The starting design was a 118-residue nanobody set against a mostly helical face of an ArnR1-like winged helix-turn-helix domain-containing protein from the TACK group. All structures and binding effects described here were computed, and none was measured.

Target sequence: MKYRSRTDITAQILEAANGGVTKTKIMYKAFLSYAQLKEYLTVLVENKLLEYIEGEQIYKTTDKGNRFLKIYNQIGEYVAPDLEK

Starting nanobody: QVKLEESGGGLVQAGGSLRLSCAASGSISSANAVGWFRQAPGKEREFVADIILVGGKTYYADSVKGRFTIYRDNYKNTVYLQMNSLKPEDTAVYYCNALNLQLFDDYWGQGTQVTVSS

Modelled complex:
Amino acid sequence: MKYRSRTDITAQILEAANGGVTKTKIMYKAFLSYAQLKEYLTVLVENKLLEYIEGEQIYKTTDKGNRFLKIYNQIGEYVAPDLEK
Amino acid sequence: QVKLEESGGGLVQAGGSLRLSCAASGSISSANAVGWFRQAPGKEREFVADIILVGGKTYYADSVKGRFTIYRDNYKNTVYLQMNSLKPEDTAVYYCNALNLQLFDDYWGQGTQVTVSS
């Protein structure tokens, strides 16, 4: 895929962080630059899709984040996926 | 942008029923899902029920399954929560929430108080 939407990137981060993972592992699994990583982690934690567990320095997908994934997957079955520009 | 307004809260005796309404001002079709959450004093907000606007699929927290029903009225741009067999533990402020995947964001109503007396 030449381009990923913000929603696609978010879903990949939330899938990667299910069960709790480090930011470095998120960066690799979701194919992010460091700048993208910082931006998305900030936004997703602010919107409570992702939770930062300071004592363990991991990010964990919240129940809200799993709600996002559930809805994302349901809609993906019915929507044409051409996100290319 | 969707703006949400909850109504239908109040005082009810245990075993009673209430119906909460979540009226959207603006197009509810810009949201992907609408749900209900609740927060009791001193506790974190917890999920209650969800409806996915495409297809109408619903989901419930285990604590309310069989007692609560979420449904929508597309004509009135409104989502309802029918609450039956209410228990004192259901006492909380109930919030409507609309989730928009494209914005990474959700929109909250201001809440409606539900109080269940024993």

Residues are numbered sequentially along each chain, without an antibody scheme. From the binder's CDR3, L101 nestled among target T7, F68, I71 and Y72, F104 lay against R6, T10 and V43, and D106 formed a salt bridge with K64. Target R67 was held by a salt bridge with binder D50, a hydrogen bond with N97, and contacts from F37 and L99. CDR1 and CDR2 together covered target I71, Q74, I75 and Y78.

## Design 1: G35P, L101F

In this binder, G35P with L101F was predicted to reduce binding. G35 in CDR1 had only grazed target R67, whereas L101 had sat in a largely hydrophobic patch. The variant could not be placed reliably. Proline may have strained the backbone, or phenylalanine crowded the patch.

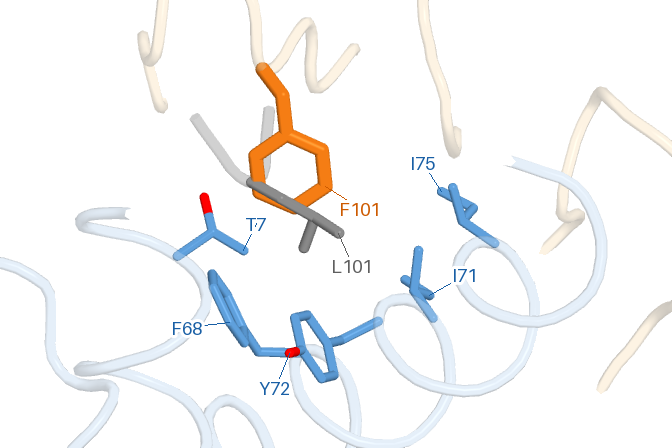
L101F overlaid on the earlier pose, with the old side chain gray, the new one orange, and target T7, F68, I71, Y72 and I75 blue. Here and below, any dashes link polar atoms that lie close in one sampled model; the text goes by what most predictions agree on, which may be fewer bonds.

## Design 2: N32I, D106E

In our computational screen, N32I with D106E was predicted to weaken binding. N32 had rested against target I75, and D106 had paired with target K64. The swaps removed an amide and lengthened an acid, but with no trustworthy pose, the cause remained unclear.

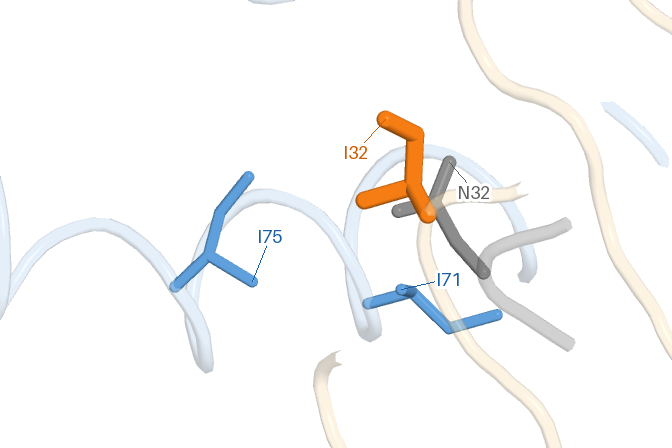
N32I beside target I71 and I75.

## Design 3: D50S, F104I

D50S and F104I sent predicted binding down against the working design, and the variant's placement was uncertain. Serine could not reproduce the salt bridge from D50 to target R67, a plausible cost. Replacing the ring beside target R6, T10 and V43 with a beta-branched side chain may also have mattered.

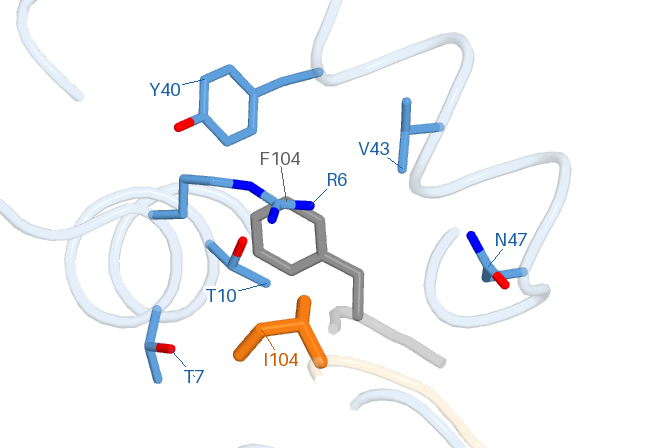
F104I overlaid on the earlier pose, near target R6, T10 and V43.

## Design 4: L101D, Q102D

With the working design as the baseline, L101D and Q102D lowered predicted affinity. No dependable pose emerged. Q102 had only skimmed target R6 and T7, so the likelier problem was putting a charge where L101 had met target F68, I71 and Y72, though the swaps were not separated. The starting sequence remained the working design.

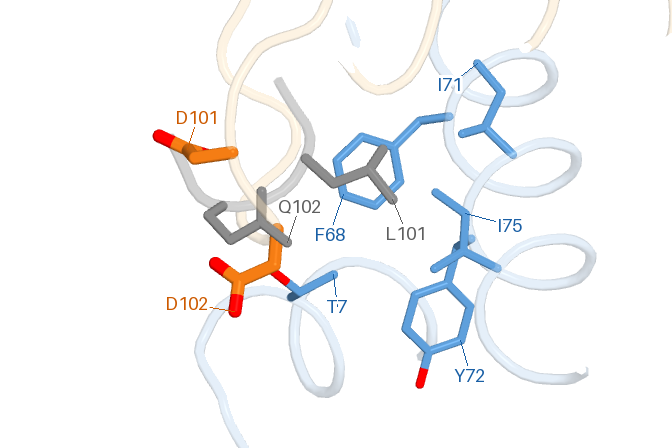
L101D and Q102D overlaid on the earlier pose, near target T7, F68, I71 and Y72.

## Design 5: K57H, D105L

In this binder, K57H with D105L made little difference to computed binding. Histidine kept the contact that K57 in CDR2 had made with target Q74, while leucine gave up only a faint touch on target N47. Neither swap was kept.

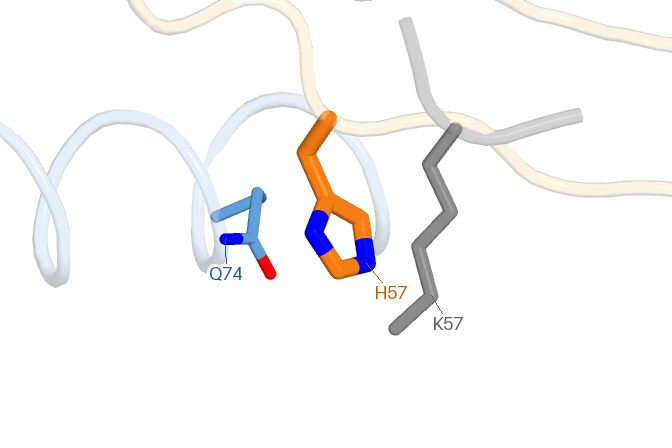
K57H beside target Q74.

## Design 6: G55N, F104L

The screen predicted that G55N with F104L would strengthen binding. In CDR2, N55 reached target Y78, where glycine had made no lasting contact. In CDR3, L104 retained target R6 and T10 and traded V43 for F68. Either the added reach or a better hydrophobic fit could have helped, and both swaps entered the working design.

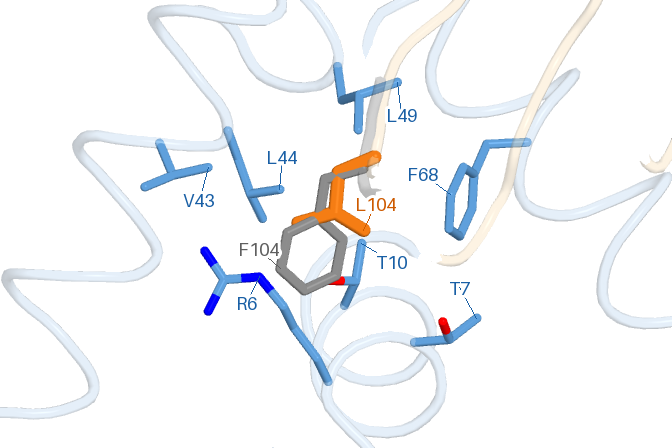
F104L among target R6, T10, V43, L49 and F68.

## Design 7: K57V, D105H

K57V and D105H moved predicted binding up from the working design. Valine met target Q74 as lysine had, and H105 stayed peripheral, brushing target N47 but no longer K64. Neighbouring L104 gained a contact with target L49, so the benefit may have come from CDR3 settling onto more hydrophobic surface. Both swaps were carried forward.

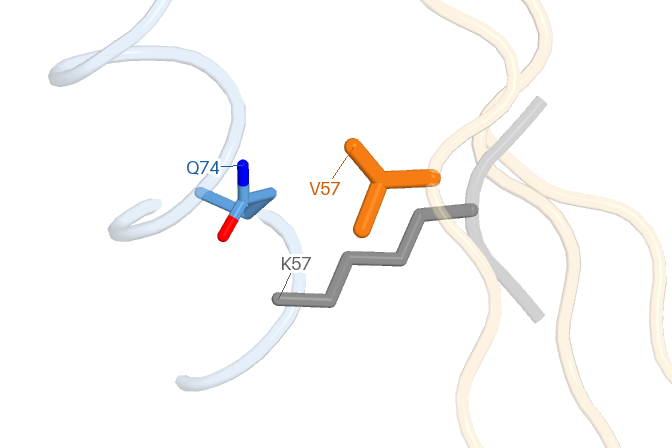
K57V beside target Q74.

## Design 8: I52K, L99F, Q102E

Relative to the working design, I52K, L99F and Q102E raised predicted affinity by a large margin. K52 in CDR2 preserved isoleucine's contacts with target I71, Q74 and I75 and added a hydrogen bond to Q74, as suits a long hydrocarbon stem with a polar tip. Where L99 had met only target R67, the broader F99 spread across K64, R67, F68 and I71. E102, like glutamine, just skimmed target T7.

Elsewhere, binder F47 and D50 closed against target R67, and V54 shifted from target Y78 to I75. Binder N32 left target I75, and V57 left Q74. The contacts suggested K52 and F99 as the main contributors, although neither was tested alone. All three swaps joined the working design.

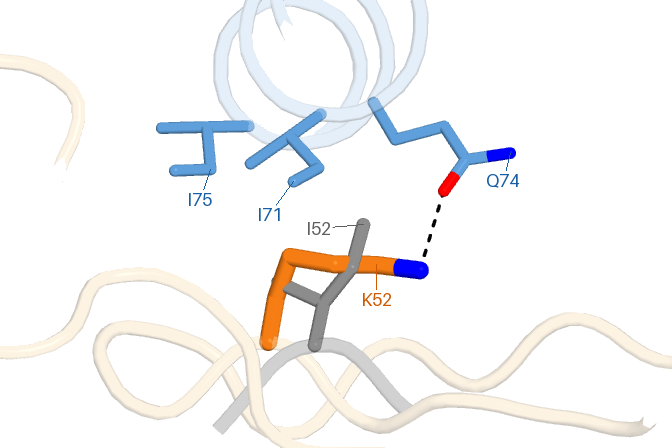
I52K against target I71, Q74 and I75.

## Design 9: H105A, D106E

In this binder, H105A with D106E did not appreciably alter modelled binding. Both CDR3 positions by now only grazed target K64, and their replacements did the same. E106 also brushed target R67, while binder D50 fitted less closely against that arginine. The working design stood.

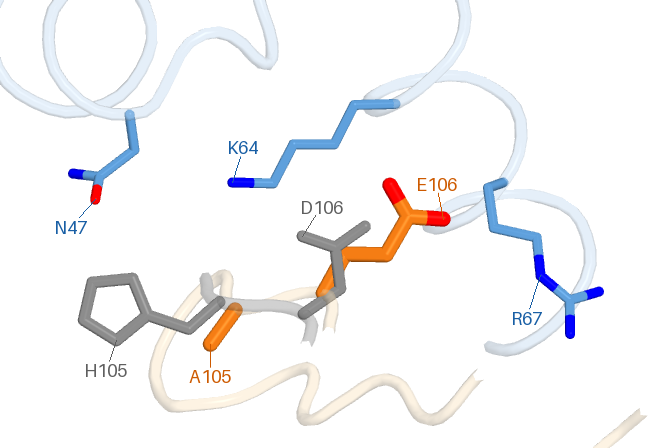
H105A and D106E near target N47, K64 and R67.

## Design 10: G56D, H105A, D106E

In the screen, G56D, H105A and D106E were predicted to leave binding about the same. Position 56 in CDR2 had no stable target partner before or after, and A105 and E106 stayed at the rim. Binder V57 picked up target Y78 without evident benefit, and the swaps were dropped.

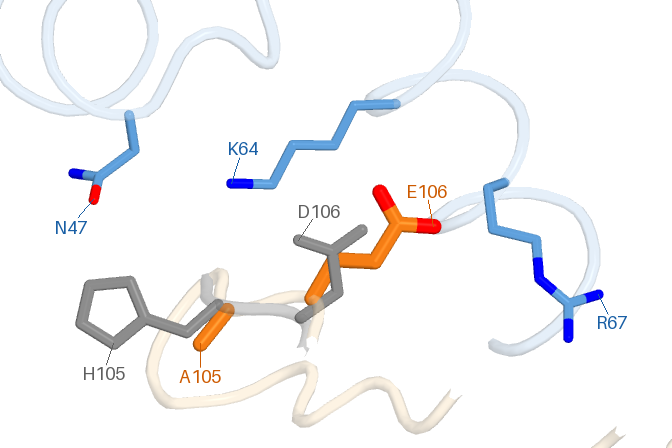
H105A and D106E beside target N47, K64 and R67.

## Design 11: G56D, H105A

G56D and H105A left predicted binding flat against the working design. D56 again found no steady partner, and alanine brushed target K64 as histidine had. Binder D106 regained its salt bridge with K64, which suggested that this pairing added little here. Neither swap was adopted.

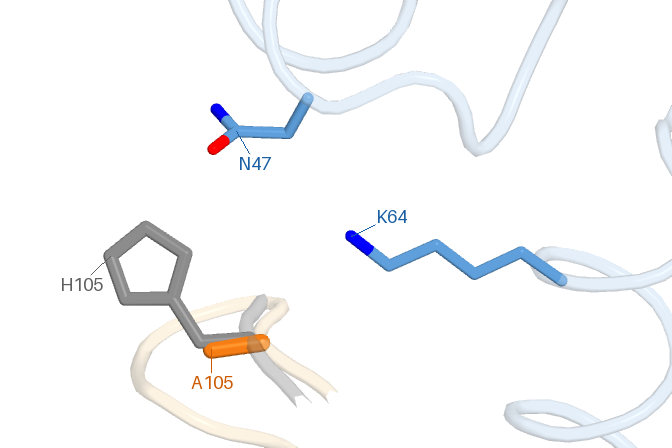
H105A near target N47 and K64.

## Design 12: D50W, F99M

With the working design as the baseline, D50W and F99M lowered predicted affinity sharply. Tryptophan abolished the salt bridge from position 50 to target R67 and lay against Q74 instead. Methionine kept target R67, F68 and I71 but lost K64. Binder K52 also came away from Q74, losing its hydrogen bond, and F47 left R67.

The bulky indole may have disrupted both polar anchors, though losing the flat F99 ring could have contributed. A new salt bridge from binder D106 to R67 did not compensate, and the swaps were discarded.

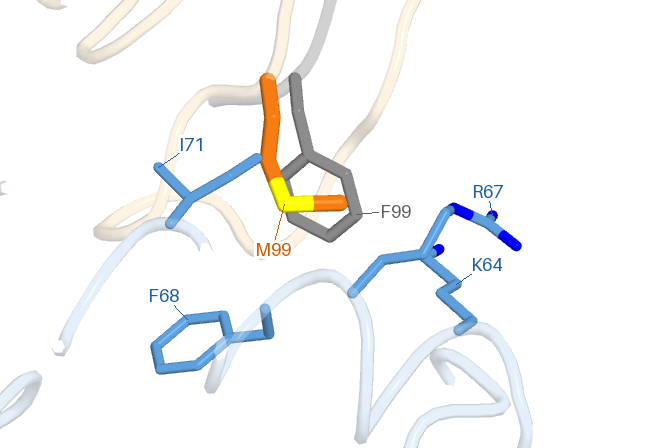
F99M against target K64, R67, F68 and I71.

## Design 13: N100S, D106E

In this binder, N100S with D106E had essentially no effect on expected binding. Neither residue at CDR3 position 100 engaged the target steadily, and E106 only skirted target K64 and R67. That arginine gained a hydrogen bond with binder N97 and lost close contact with D50, perhaps an even trade. The working design was retained.

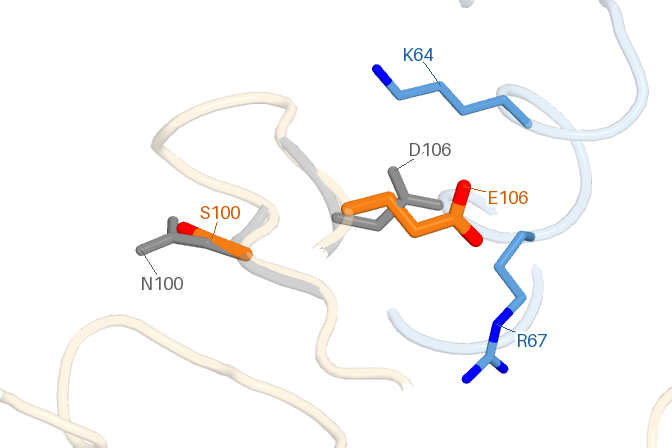
N100S and D106E with target K64 and R67.

## Design 14: S30I, H105S

The screen predicted weaker binding for S30I with H105S. Position 30 in CDR1 had no consistent target contact in either form, and S105 grazed target K64 as histidine had, so the local contacts did not explain the result. Farther away, binder F47 and D50 loosened against target R67 and V54 left I75, although N97 gained a hydrogen bond to R67. The effect may have been indirect, and neither swap was kept.

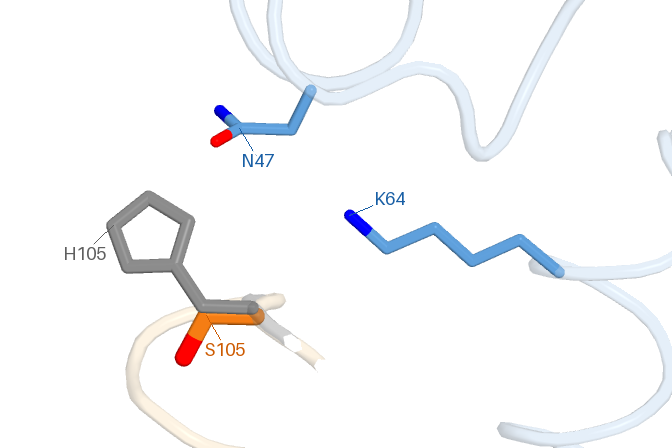
H105S near target N47 and K64.

## Design 15: L103F, H105A

L103F and H105A held predicted binding level with the working design. These CDR3 positions remained at the fringe of target N47 and K64 respectively, so the larger ring apparently found nothing more to cover. Binder D106 drew closer to K64, but the working design stayed as it was.

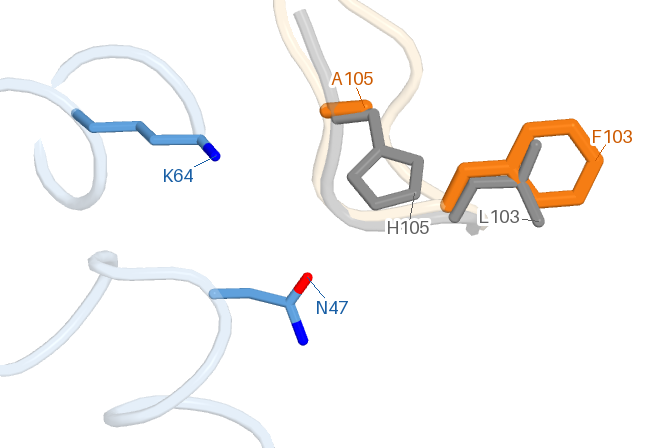
L103F and H105A near target N47 and K64.

## Design 16: K52I, H105S, D106E

Against the working design, K52I, H105S and D106E lowered predicted affinity greatly. Isoleucine still met target I71 and Q74 but lost I75 and the hydrogen bond to Q74. S105 drifted from target K64, and binder F47 left R67.

E106 settled against K64 and formed a salt bridge with R67, while binder N55 and Y59 hydrogen-bonded to Q74 and V57 touched it, yet these gains did not make up the loss. The result supported a role for K52 without isolating it, since H105S had also appeared in another design predicted to be weaker. The swaps were rejected.

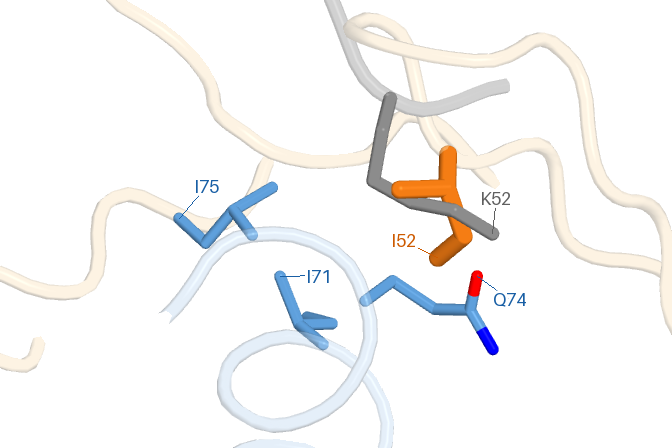
K52I against target I71, Q74 and I75.

## The resulting binder

Design 8 was the best overall, with a confidently modelled interface and far stronger predicted binding than the start. It carried I52K, G55N, K57V, L99F, Q102E, F104L and D105H.

Final nanobody: QVKLEESGGGLVQAGGSLRLSCAASGSISSANAVGWFRQAPGKEREFVADIKLVNGVTYYADSVKGRFTIYRDNYKNTVYLQMNSLKPEDTAVYYCNAFNLELLHDYWGQGTQVTVSS

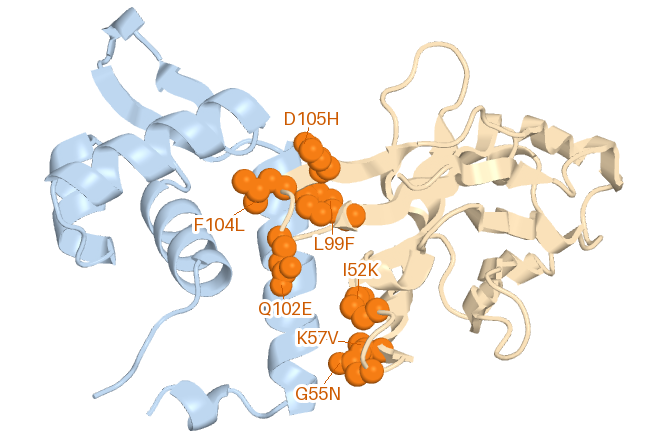
The whole final complex, with the target pale blue, the binder pale orange, and side chains that differ from the start as orange spheres.

The predictions favored a binder that gripped the target's helical stretch from K64 to I75 with hydrophobic side chains and well-placed polar anchors. In CDR3, that meant an aromatic ring at 99 spanning target K64, R67, F68 and I71, and leucine at 101 among T7, F68, I71 and Y72. Leucine at 104 ended against target N47, L49 and F68, with a backbone hydrogen bond to K64.

In CDR2, the predictions favored aspartate at 50, paired with target R67 and flanked by framework F37 and F47, and lysine at 52, lying along target I71 and I75 while bonding to Q74. Binder A33 on target I71, V54 on I75, and Y59 on K70 and Q74 completed the surface.

Binder positions 56, 100, 103 and 106 offered little predicted gain, as did alanine at 105, and extra salt bridges from 106 did not improve or rescue a design. Because every swap was tested alongside others, the cautions are inferences: the predictions argued against removing the acid at 50, returning 52 to isoleucine, giving up the ring at 99, or placing charge or extra bulk at 101, and they cast suspicion on proline at 35 and serine at 105.